# Side-chain swaps in a minibinder against a DUF3800 protein

The starting design is a helical minibinder of 91 residues that rests its third helix, supported by its second, against a bacterial DUF3800 domain-containing protein. All complexes here are computed models, so every binding outcome is a prediction rather than a measurement.

Target sequence: MFVFLDESGDLGFDFTKGGTSRFFVITILVVENYEDRVRLFKAVERTIKNKVRKGKKGKSLEIELKGAKTSVSVKAYFFRQLDNVKFQIYSLVLNKARVYDALQENQAKLYNYIARLLIQKCPFQKAKNKVILTLDKSKDQEGIKDFNRYLLLQLQSSIPVSKPVEIFHVASHENKGIQAADLFSRGIFRKHERKDMEWYHQFRGRIKFEDVYLK

Starting binder: SDEEKFERKLREAREDVRELEEMVRRAGGTREMREKLRDARRFLRDHERAFEEYRRGRLSPEERKALKKSLDDLAFFFLAAAQELDVEISR

Predicted starting complex, target first:
Amino acid sequence: MFVFLDESGDLGFDFTKGGTSRFFVITILVVENYEDRVRLFKAVERTIKNKVRKGKKGKSLEIELKGAKTSVSVKAYFFRQLDNVKFQIYSLVLNKARVYDALQENQAKLYNYIARLLIQKCPFQKAKNKVILTLDKSKDQEGIKDFNRYLLLQLQSSIPVSKPVEIFHVASHENKGIQAADLFSRGIFRKHERKDMEWYHQFRGRIKFEDVYLK
Amino acid sequence: SDEEKFERKLREAREDVRELEEMVRRAGGTREMREKLRDARRFLRDHERAFEEYRRGRLSPEERKALKKSLDDLAFFFLAAAQELDVEISR
């Protein structure tokens, strides 16, 4: 089972600053088998080649699919490449305005708690051999995302026999699964932060879980 | 010792869960509140089981460090659970 985790928004609580988001989103993309992971990665590659790299030959390693910089028309093209790909989207949205002051004091613990709640909704018991969890290390600037194998197993009460969980921290340009997760996470973030549903409406049929923490 | 610190943190966590139980009882014990309480109780039990493995010498050095960090976070996690219940009760 292949699992890609990405975040959108920030965990800052100074709302007087112009860059502080009102919501923080964790999104998990679950792909159960290797064949669908290959198809997902090819869908990202095809989208980069045909819609992002147009006229930019020789820079493929520096070009990636980014939710914040990709038009809705390009996102729609990407999603059409996924018609025969099996995957599921799980997301938890923190309403930061409702977080009590005592919880705001430790962003790392708050992140780990929200991530724990979301991970408990994921179908890890369906994994045949192991779970491969991939995270974007470029967004882990404070070392907040401390997922170790033991803690992850402790948080997954639905697995009657422990299956190995491998955790990888990668740069987004190195992993097409993280790039895909970024597109969906950004769509959920824009729905809550900006009431922009243009991209969200196209992929919402693939969402197995979405909830707001502190409604 | 580390064992004494872990035992103390687990005693405090049991008190935190008892407070969550009382909150749910006073608010009428809706389905959503009972579900959140069940998750909190399970989280406590997972840590109690991990501590028993620690006492039996069954944890690697890496696993012991992970348990210590998780036990250090328990008070925060149950505070977050209490806040979620408060928001649910006020809704």
């Amino acid at each position: 089972m292949f699992v890609f985790l990405d975040e959108s928004g920030d965990l800052g609580f100074d709302f007087t600053k112009g860059g502080t988001s009102r919501f923080f989103v964790i999104t998990i993309l679950v792909v159960e088998n290797y064949e669908d992971r290959v198809r997902l990665f090819k869908a990202v590659e095809r989208t980069i080649k045909n819609k992002v790299r147009k006229g930019k030959k020789g820079k493929s390693l520096e070009i990636e699919l980014k939710g914040a910089k990709t038009s809705v028309s390009v996102k729609a093209y990407f999603f059409r490449q996924l018609d025969n790909v099996k995957f599921q989207i799980y997301s938890l949205v923190l309403n930061k305005a409702r977080v009590y002051d005592a919880l705001q004091e430790n962003q790392a613990k708050l992140y780990n708690y929200i991530a724990r709640l979301l991970i408990q909704k994921c179908p890890f018991q369906k994994a045949k051999n192991k779970v491969i969890l991939t995270l974007d290390k470029s967004k882990d600037q404070e070392g907040i995302k401390d997922f170790n194998r033991y803690l992850l197993l402790q948080l997954q009460s639905s697995i009657p026999v422990s299956k190995p969980v491998e955790i990888f921290h990668v740069a987004s340009h190195e992993n097409k699964g993280i790039q895909a997760a970024d597109l969906f996470s950004r769509g959920i973030f824009r729905k809550h932060e900006r009431k922009d549903m243009e991209w969200y409406h196209q992929f919402r049929g693939r969402i197995k879980f979405e909830d707001v923490y502190l409604k | 010792s580390d064992e004494e610190k872990f035992e103390r943190k687990l005693r405090e966590a049991r008190e935190d869960v008892r407070e969550l139980e009382e909150m749910v009882r006073r608010a009428g014990g809706t389905r959503e509140m009972r579900e959140k309480l069940r998750d909190a109780r399970r989280f406590l039990r997972d840590h109690e089981r991990a501590f028993e493995e620690y006492r039996r010498g069954r944890l690697s050095p890496e696993e012991r460090k992970a348990l210590k960090k998780s036990l250090d976070d328990l008070a925060f996690f149950f505070l977050a659970a209490a806040q979620e219940l408060d928001v649910e009760i006020s809704r």

Along helix 3, binder Phe76, Leu79, Ala80 and Gln83 gather around target Leu103. Binder Phe77 lies against target Asn112, Tyr113 and Arg116, while binder Asp73 forms a salt bridge with target Lys109. From helix 2, binder Phe43 meets target Arg116. Each variant swaps binder residues in the best design so far.

## Ala80 to Val, Gln83 to Trp and Arg91 to Trp

Ala80 touches target Leu103 and Tyr113, and its backbone hydrogen-bonds to target Tyr213. Gln83 hydrogen-bonds to the target backbone at Tyr100, and Arg91 grazes target Lys215. The variant ranks far worse than the start and has no reliable pose. Crowding at 80 or 83 is plausible, but no swap can be singled out.

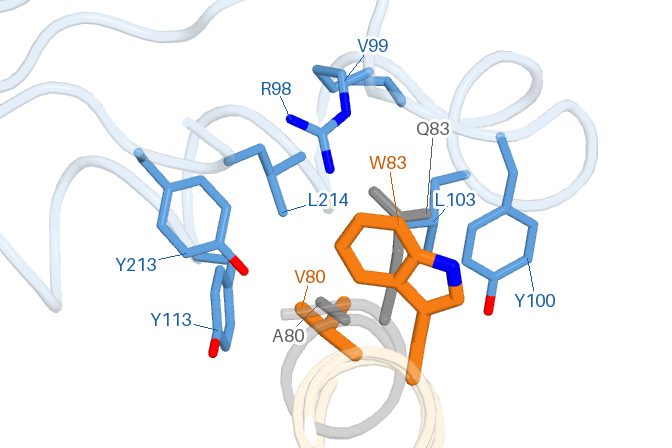
Gln83 to Trp and Ala80 to Val near target Tyr100, Leu103 and Tyr113, with old side chains gray, new ones orange and target residues blue. Here and below, any dashes link polar atoms that lie close in one sampled model; the text goes by what most predictions agree on, which may be fewer bonds.

## Arg42 to Gln

Arg42, on helix 2, has no stable contact with the target. The swap is predicted to be tolerated, without gain. Glutamine also finds no partner, which may be why removing the charge matters little.

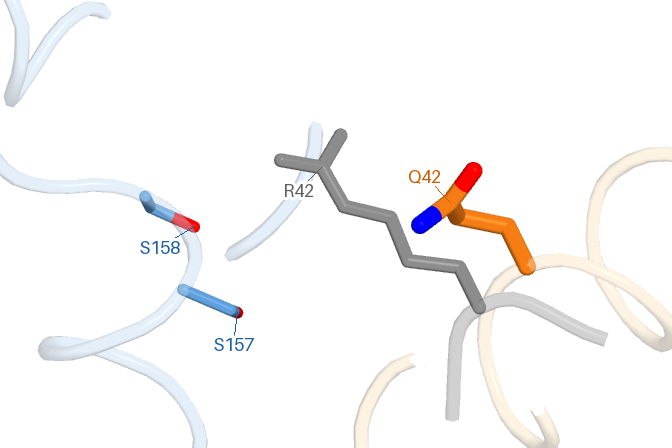
Arg42 to Gln, with target Ser157 and Ser158.

## Arg42 to Ser

The same unengaged arginine now becomes a much shorter polar residue. This variant scores level with the start. Ser42 stays out of contact, and a new salt bridge between binder Glu62 and target Arg149 brings no evident benefit.

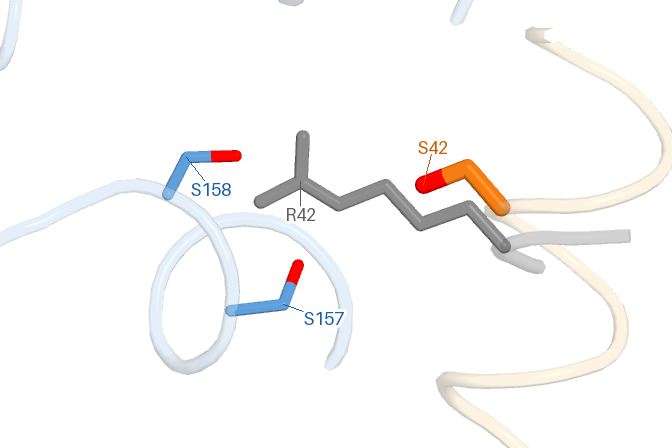
Arg42 to Ser, with target Ser157 and Ser158.

## Lys69 to Asn

Lys69, on helix 3, leans against target Asp146. The ranking hardly moves, and the starting design remains in place. Asn69 loses that contact, suggesting it is dispensable. Meanwhile, target Lys109 trades its salt bridge with binder Asp73 for a backbone hydrogen bond with binder Asp72.

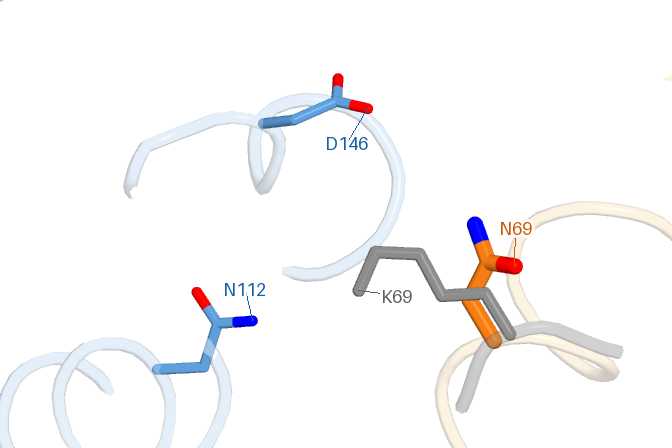
Lys69 to Asn, with target Asn112 and Asp146.

## Phe76 to Trp and Gln83 to Ala

Phe76 nestles among target Leu103, Lys109 and Leu110, while Gln83 meets target Tyr100 and Leu103. The pair scores far below the start, and the binder cannot be placed with confidence. The larger ring may fit poorly, and alanine cannot make glutamine's side-chain hydrogen bond. Either could contribute.

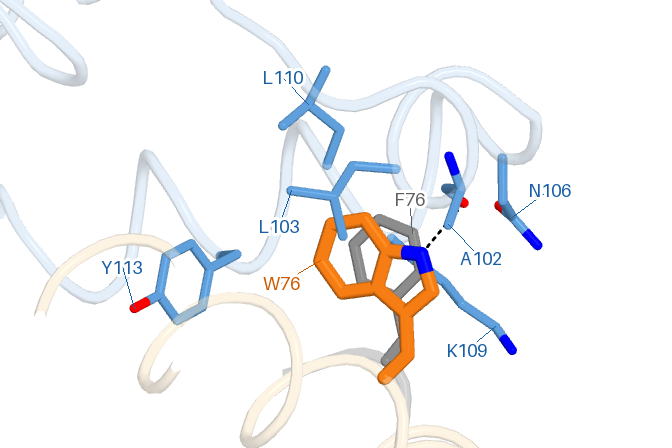
Phe76 to Trp among target Leu103, Lys109 and Leu110.

## Asp86 to Val

Asp86, late in helix 3, only brushes target Tyr100. The swap is predicted to be advantageous, and Val86 is carried forward. Valine's contact is just as slight, though binder Asp39 gains a salt bridge with target Lys121. Removing a charge from the interface rim may help, but the local contacts do not explain the gain.

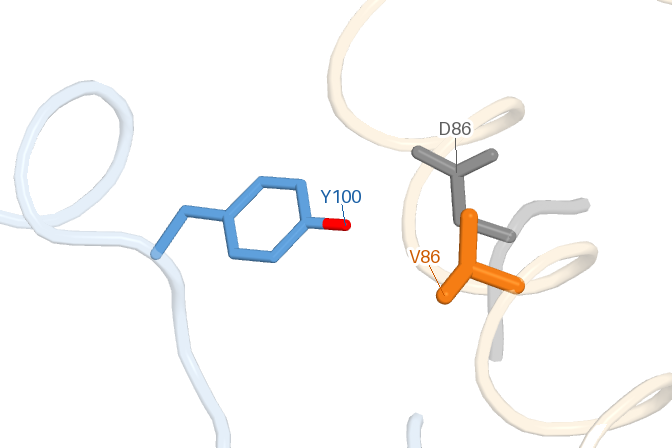
Asp86 to Val beside target Tyr100.

## Phe76 to Met

In the Val86 design, Phe76 still sits against target Leu103, Lys109 and Leu110. Methionine ranks far worse and yields no dependable pose. Hydrophobicity alone seems insufficient here, perhaps because a flexible chain lacks the ring's broad, rigid face.

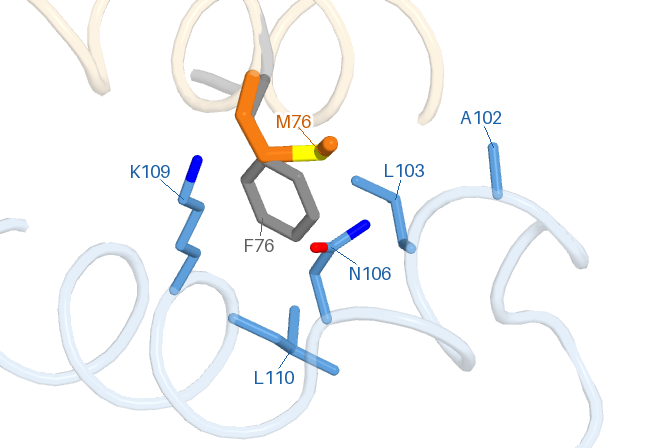
Phe76 to Met near target Leu103, Lys109 and Leu110.

## Lys69 to Glu and Gln83 to Asn

Lys69 now only skims target Asp146. Gln83 hydrogen-bonds to the target backbone at Arg98 and Tyr100 and touches target Val99, Tyr100, Leu103 and Leu214. The variant scores on a par with the best design so far and is not kept. Glu69 forms a salt bridge with target Arg149. Asn83 gives up target Val99 but preserves the hydrogen bonds, so the shorter amide appears adequate for this loop.

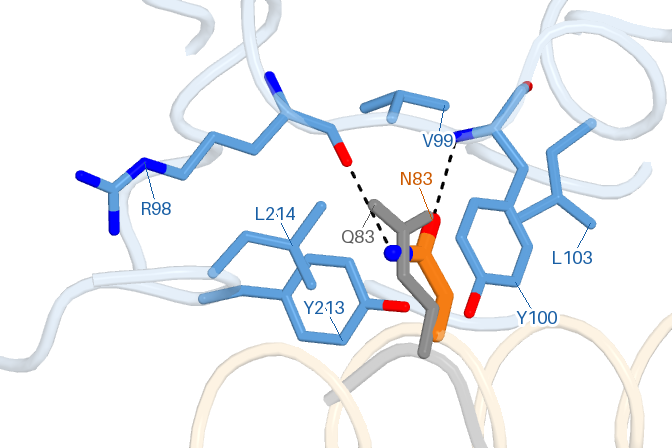
Gln83 to Asn beside target Arg98, Val99 and Tyr100.

## Glu32 to Lys, Phe76 to His and Gln83 to Leu

Glu32, on helix 2, pairs with target Lys215. Phe76 covers target Leu103 and Leu110, and Gln83 bonds to the target loop. Together the swaps are predicted to be severely damaging, and no trustworthy pose emerges. Charge reversal, a more polar ring and loss of the amide are all possible causes.

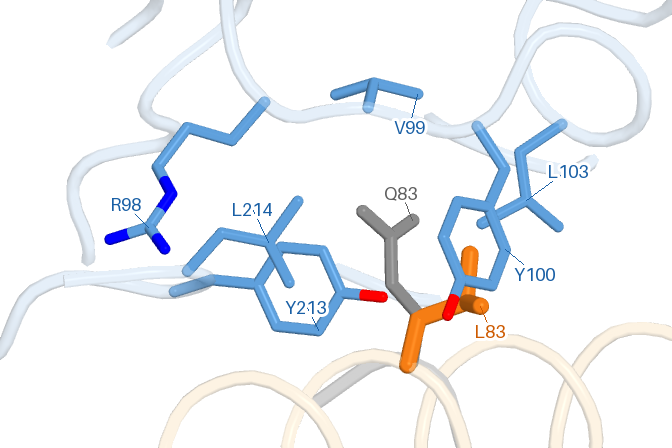
Gln83 to Leu, overlaid on the earlier design's pose, with target Arg98, Tyr100 and Leu103.

## Glu62 to Asp and Arg91 to Tyr

Glu62, early in helix 3, lightly contacts target Arg149 and Leu152. The terminal Arg91 rests on target Lys215 despite their like charges. This variant ranks worse. Neither new residue holds a contact, and binder Lys65 parts from target Arg149. The lost packing may outweigh any relief from repulsion.

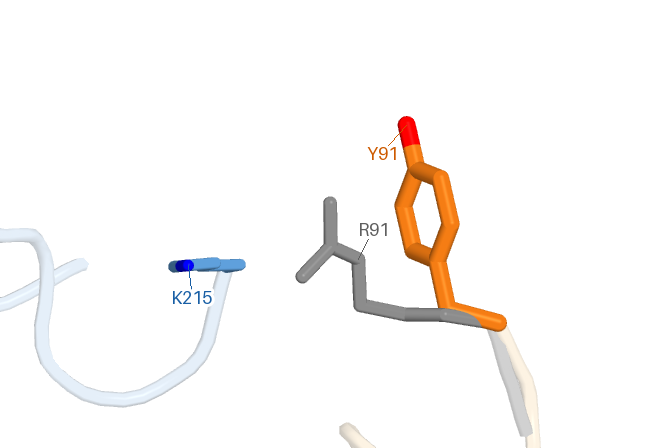
Arg91 to Tyr, with target Lys215.

## Asp72 to Trp and Phe76 to Trp

Asp72, on helix 3, scarcely reaches target Lys109, whereas Phe76 packs against it and target Leu103 and Leu110. The variant scores far below the best design so far. Trp72 finds no steady partner, and binder Lys65 leaves target Arg149. Trp76 keeps the old contacts and adds target Tyr113, so touching more of the target need not mean fitting better. Neither swap is tested alone.

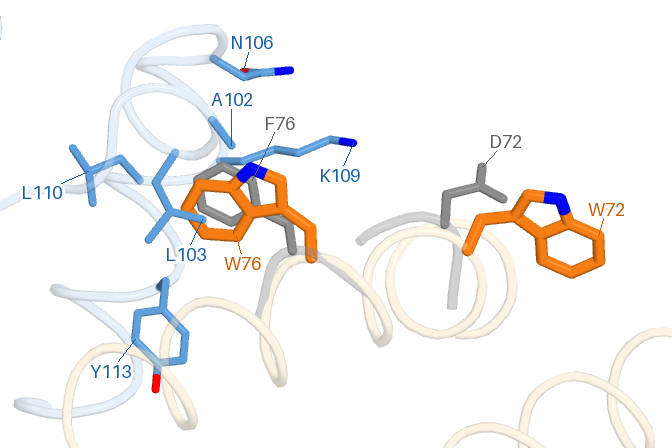
Phe76 to Trp and Asp72 to Trp, with target Leu103, Lys109 and Tyr113.

## Phe76 to Asp

A short carboxylate replaces the ring lying on target Leu103, Lys109 and Leu110. The predicted damage is large, and the binder's placement becomes uncertain. Aspartate might pair with the lysine, but that probably cannot repay lost packing and a charge set against leucines.

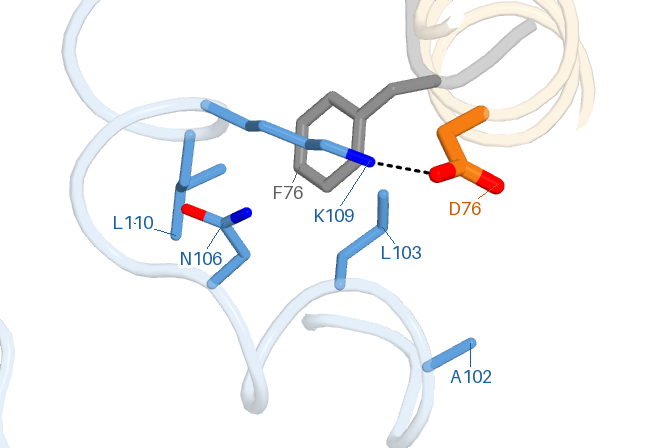
Phe76 to Asp among target Leu103, Lys109 and Leu110.

## Ser70 to Ala and Gln83 to Asn

Ser70, on helix 3, grazes target Tyr150 and Leu153, while Gln83 bonds to the backbone of target Arg98 and Tyr100. The variant ranks better, and both swaps join Val86.

Ala70 has no steady contact in this model, and Asn83 retains the loop hydrogen bonds. Binder Phe76 gains target Asn106 and binder Leu79 gains target Tyr100, although binder Asp39 and Asp46 release target Lys121 and Ser157. Alanine may stabilize the helix while asparagine draws the loop closer. The same added packing brought no gain alongside Glu69, however, so the cause remains open.

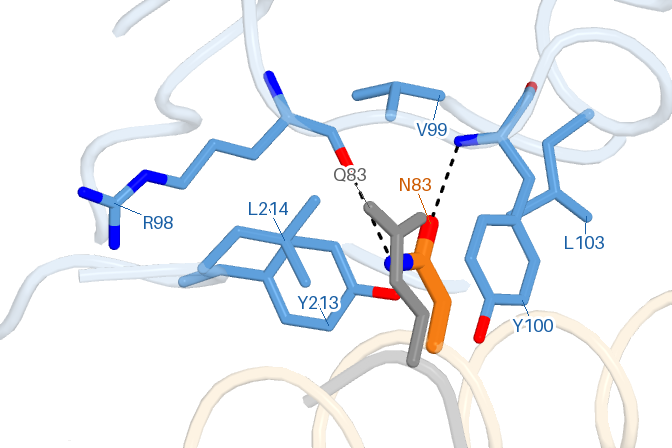
Gln83 to Asn with target Arg98, Tyr100, Leu103 and Leu214.

## Phe76 to Met, alongside Ala70 and Asn83

Phe76 now touches target Leu103, Asn106, Lys109 and Leu110. Methionine scores below the best design so far, though the drop is smaller than before. The complex holds a pose, but Met76 misses target Leu110, again suggesting that the ring fills this site better.

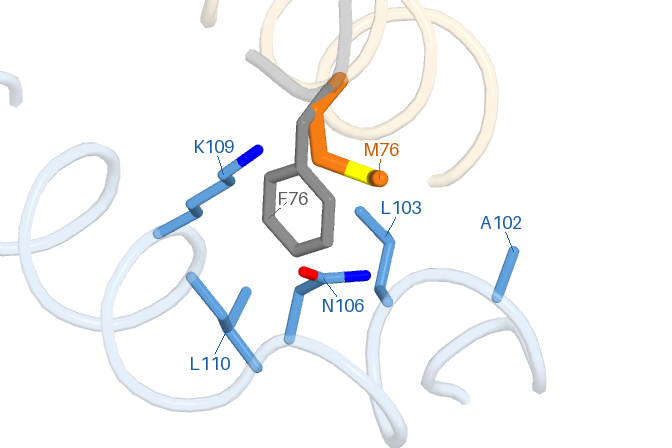
Phe76 to Met with target Leu103, Asn106, Lys109 and Leu110.

## Glu32 to Arg, Arg42 to Gln and Glu84 to Asp

Glu32 and Arg42 have no stable partners at this stage, and Glu84, on helix 3, lies against target Tyr213. The combination is predicted to be advantageous, and all three swaps are kept.

Arg32 forms a salt bridge with target Asp211, and Gln42 meets target Gln120. Asp84 keeps target Tyr213 while packing against target Leu214 and hydrogen-bonding to its backbone. Binder Asp39 also regains target Lys121. Better polar matching near the target's C-terminus is a likely reason, though no single swap can take the credit.

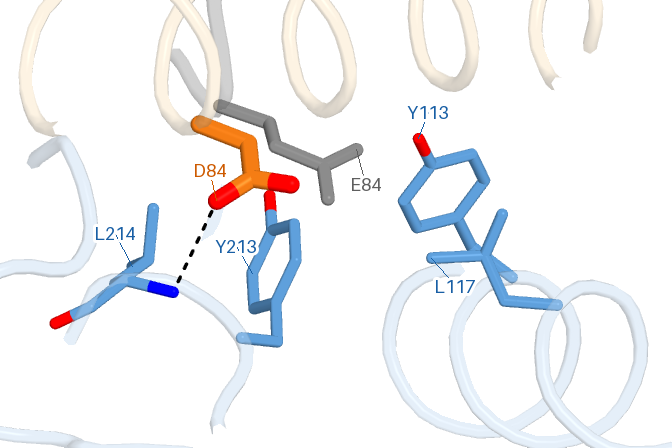
Glu84 to Asp beside target Tyr213 and Leu214.

## Lys65 to Glu

Lys65, on helix 3, has no persistent target contact in this design. Reversing its charge leaves the ranking essentially unchanged, and lysine stays. Glu65 is equally unengaged, as expected of a side chain facing solvent.

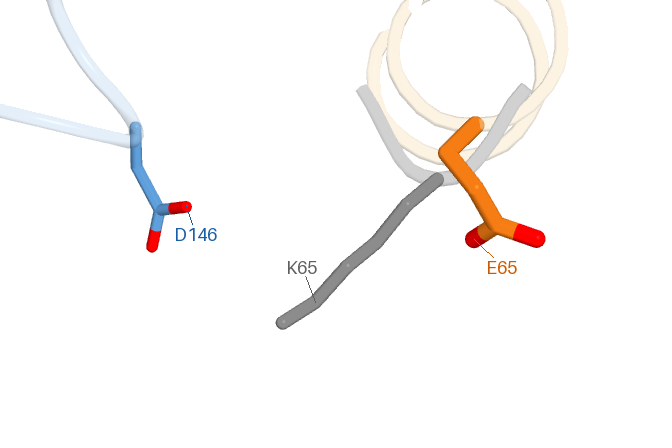
Lys65 to Glu, with target Asp146.

## Gln42 to Glu, Leu79 to Phe and Ala80 to Ile

Gln42 touches target Gln120, Leu79 covers target Tyr100 and Leu103, and Ala80 fits against target Leu103 and Tyr113. The variant ranks worse. Glu42 only brushes target Arg116 and Gln120, while Phe79 keeps leucine's partners. Ile80 loses the backbone hydrogen bond to target Tyr213 and reaches target Leu110, which binder Phe76 no longer touches. Added bulk may be displacing that ring.

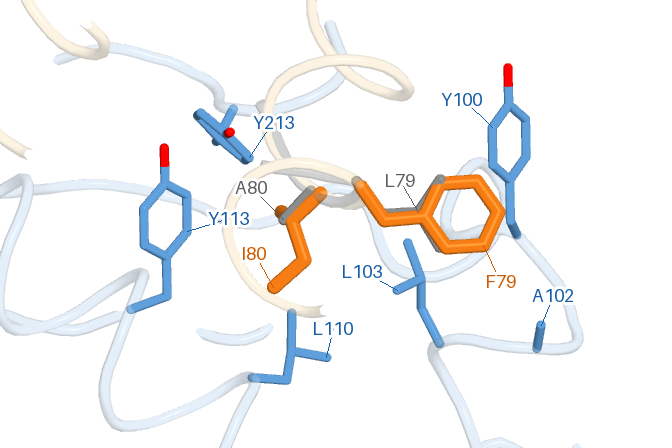
Ala80 to Ile and Leu79 to Phe near target Tyr100, Leu103, Leu110 and Tyr113.

## Asp84 to Glu and Val87 to Phe

Asp84 engages target Tyr213 and Leu214, and Val87, a helical turn later, contacts target Arg98 and Leu214. Enlarging both puts the variant far below the best design so far. Phe87 adds no partners, and Glu84 loses both its packing and its hydrogen bond with target Leu214. That loss, or crowding by the ring, may outweigh a new salt bridge from binder Lys36 to target Asp211.

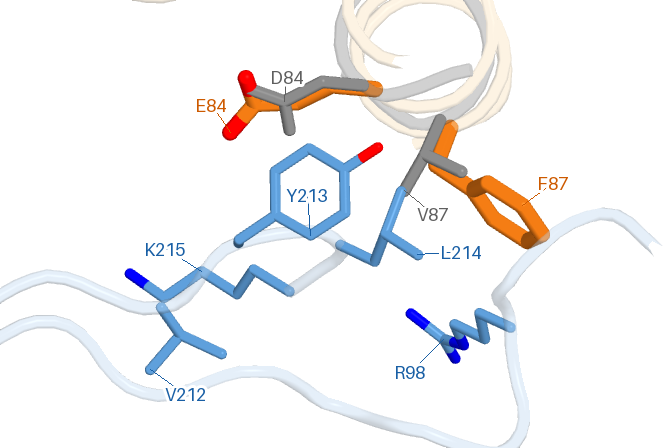
Asp84 to Glu and Val87 to Phe near target Arg98, Tyr213 and Leu214.

## The final design and what the target favors

The best design overall carries Glu32 to Arg, Arg42 to Gln, Ser70 to Ala, Gln83 to Asn, Glu84 to Asp and Asp86 to Val. It ranks far better than the start, and its interface is predicted with confidence.

Final binder: SDEEKFERKLREAREDVRELEEMVRRAGGTRRMREKLRDARQFLRDHERAFEEYRRGRLSPEERKALKKALDDLAFFFLAAANDLVVEISR

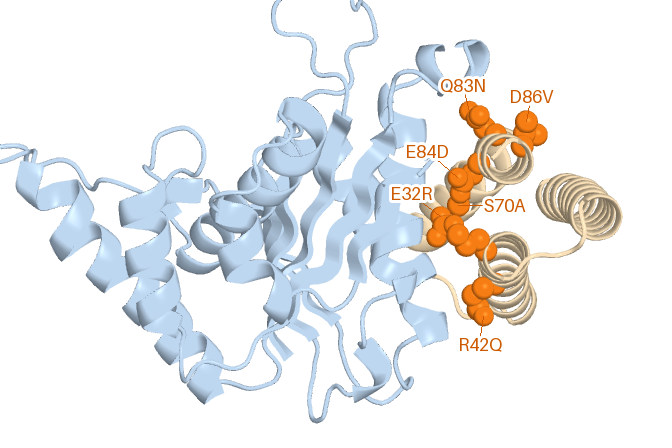
The final complex, with the target pale blue, the binder pale orange and side chains that differ from the start as orange spheres.

The predictions favor a closely fitted hydrophobic face on binder helix 3. Phe76 covers target Leu103 and Leu110, with binder Phe77 against target Tyr113 and binder Leu79, Ala80 and Val87 completing the surface. Short polar side chains reach the target backbone: an amide at binder position 83 for target Arg98 and Tyr100, and aspartate at 84 for target Leu214.

Around this face, the models favor complementary charges, pairing binder Arg32, Asp39, Asp46 and Asp73 with target Asp211, Lys121, Arg116 and Lys109, respectively. Valine is preferred to aspartate at binder position 86, while positions 42, 65 and 69 accept some variation.

The clearest change to avoid is replacing binder Phe76, since every variant that does so ranks lower. The predictions also disfavor removing the amide at 83 and adding bulk at 80, 84 or 87, though that evidence comes only from combined swaps.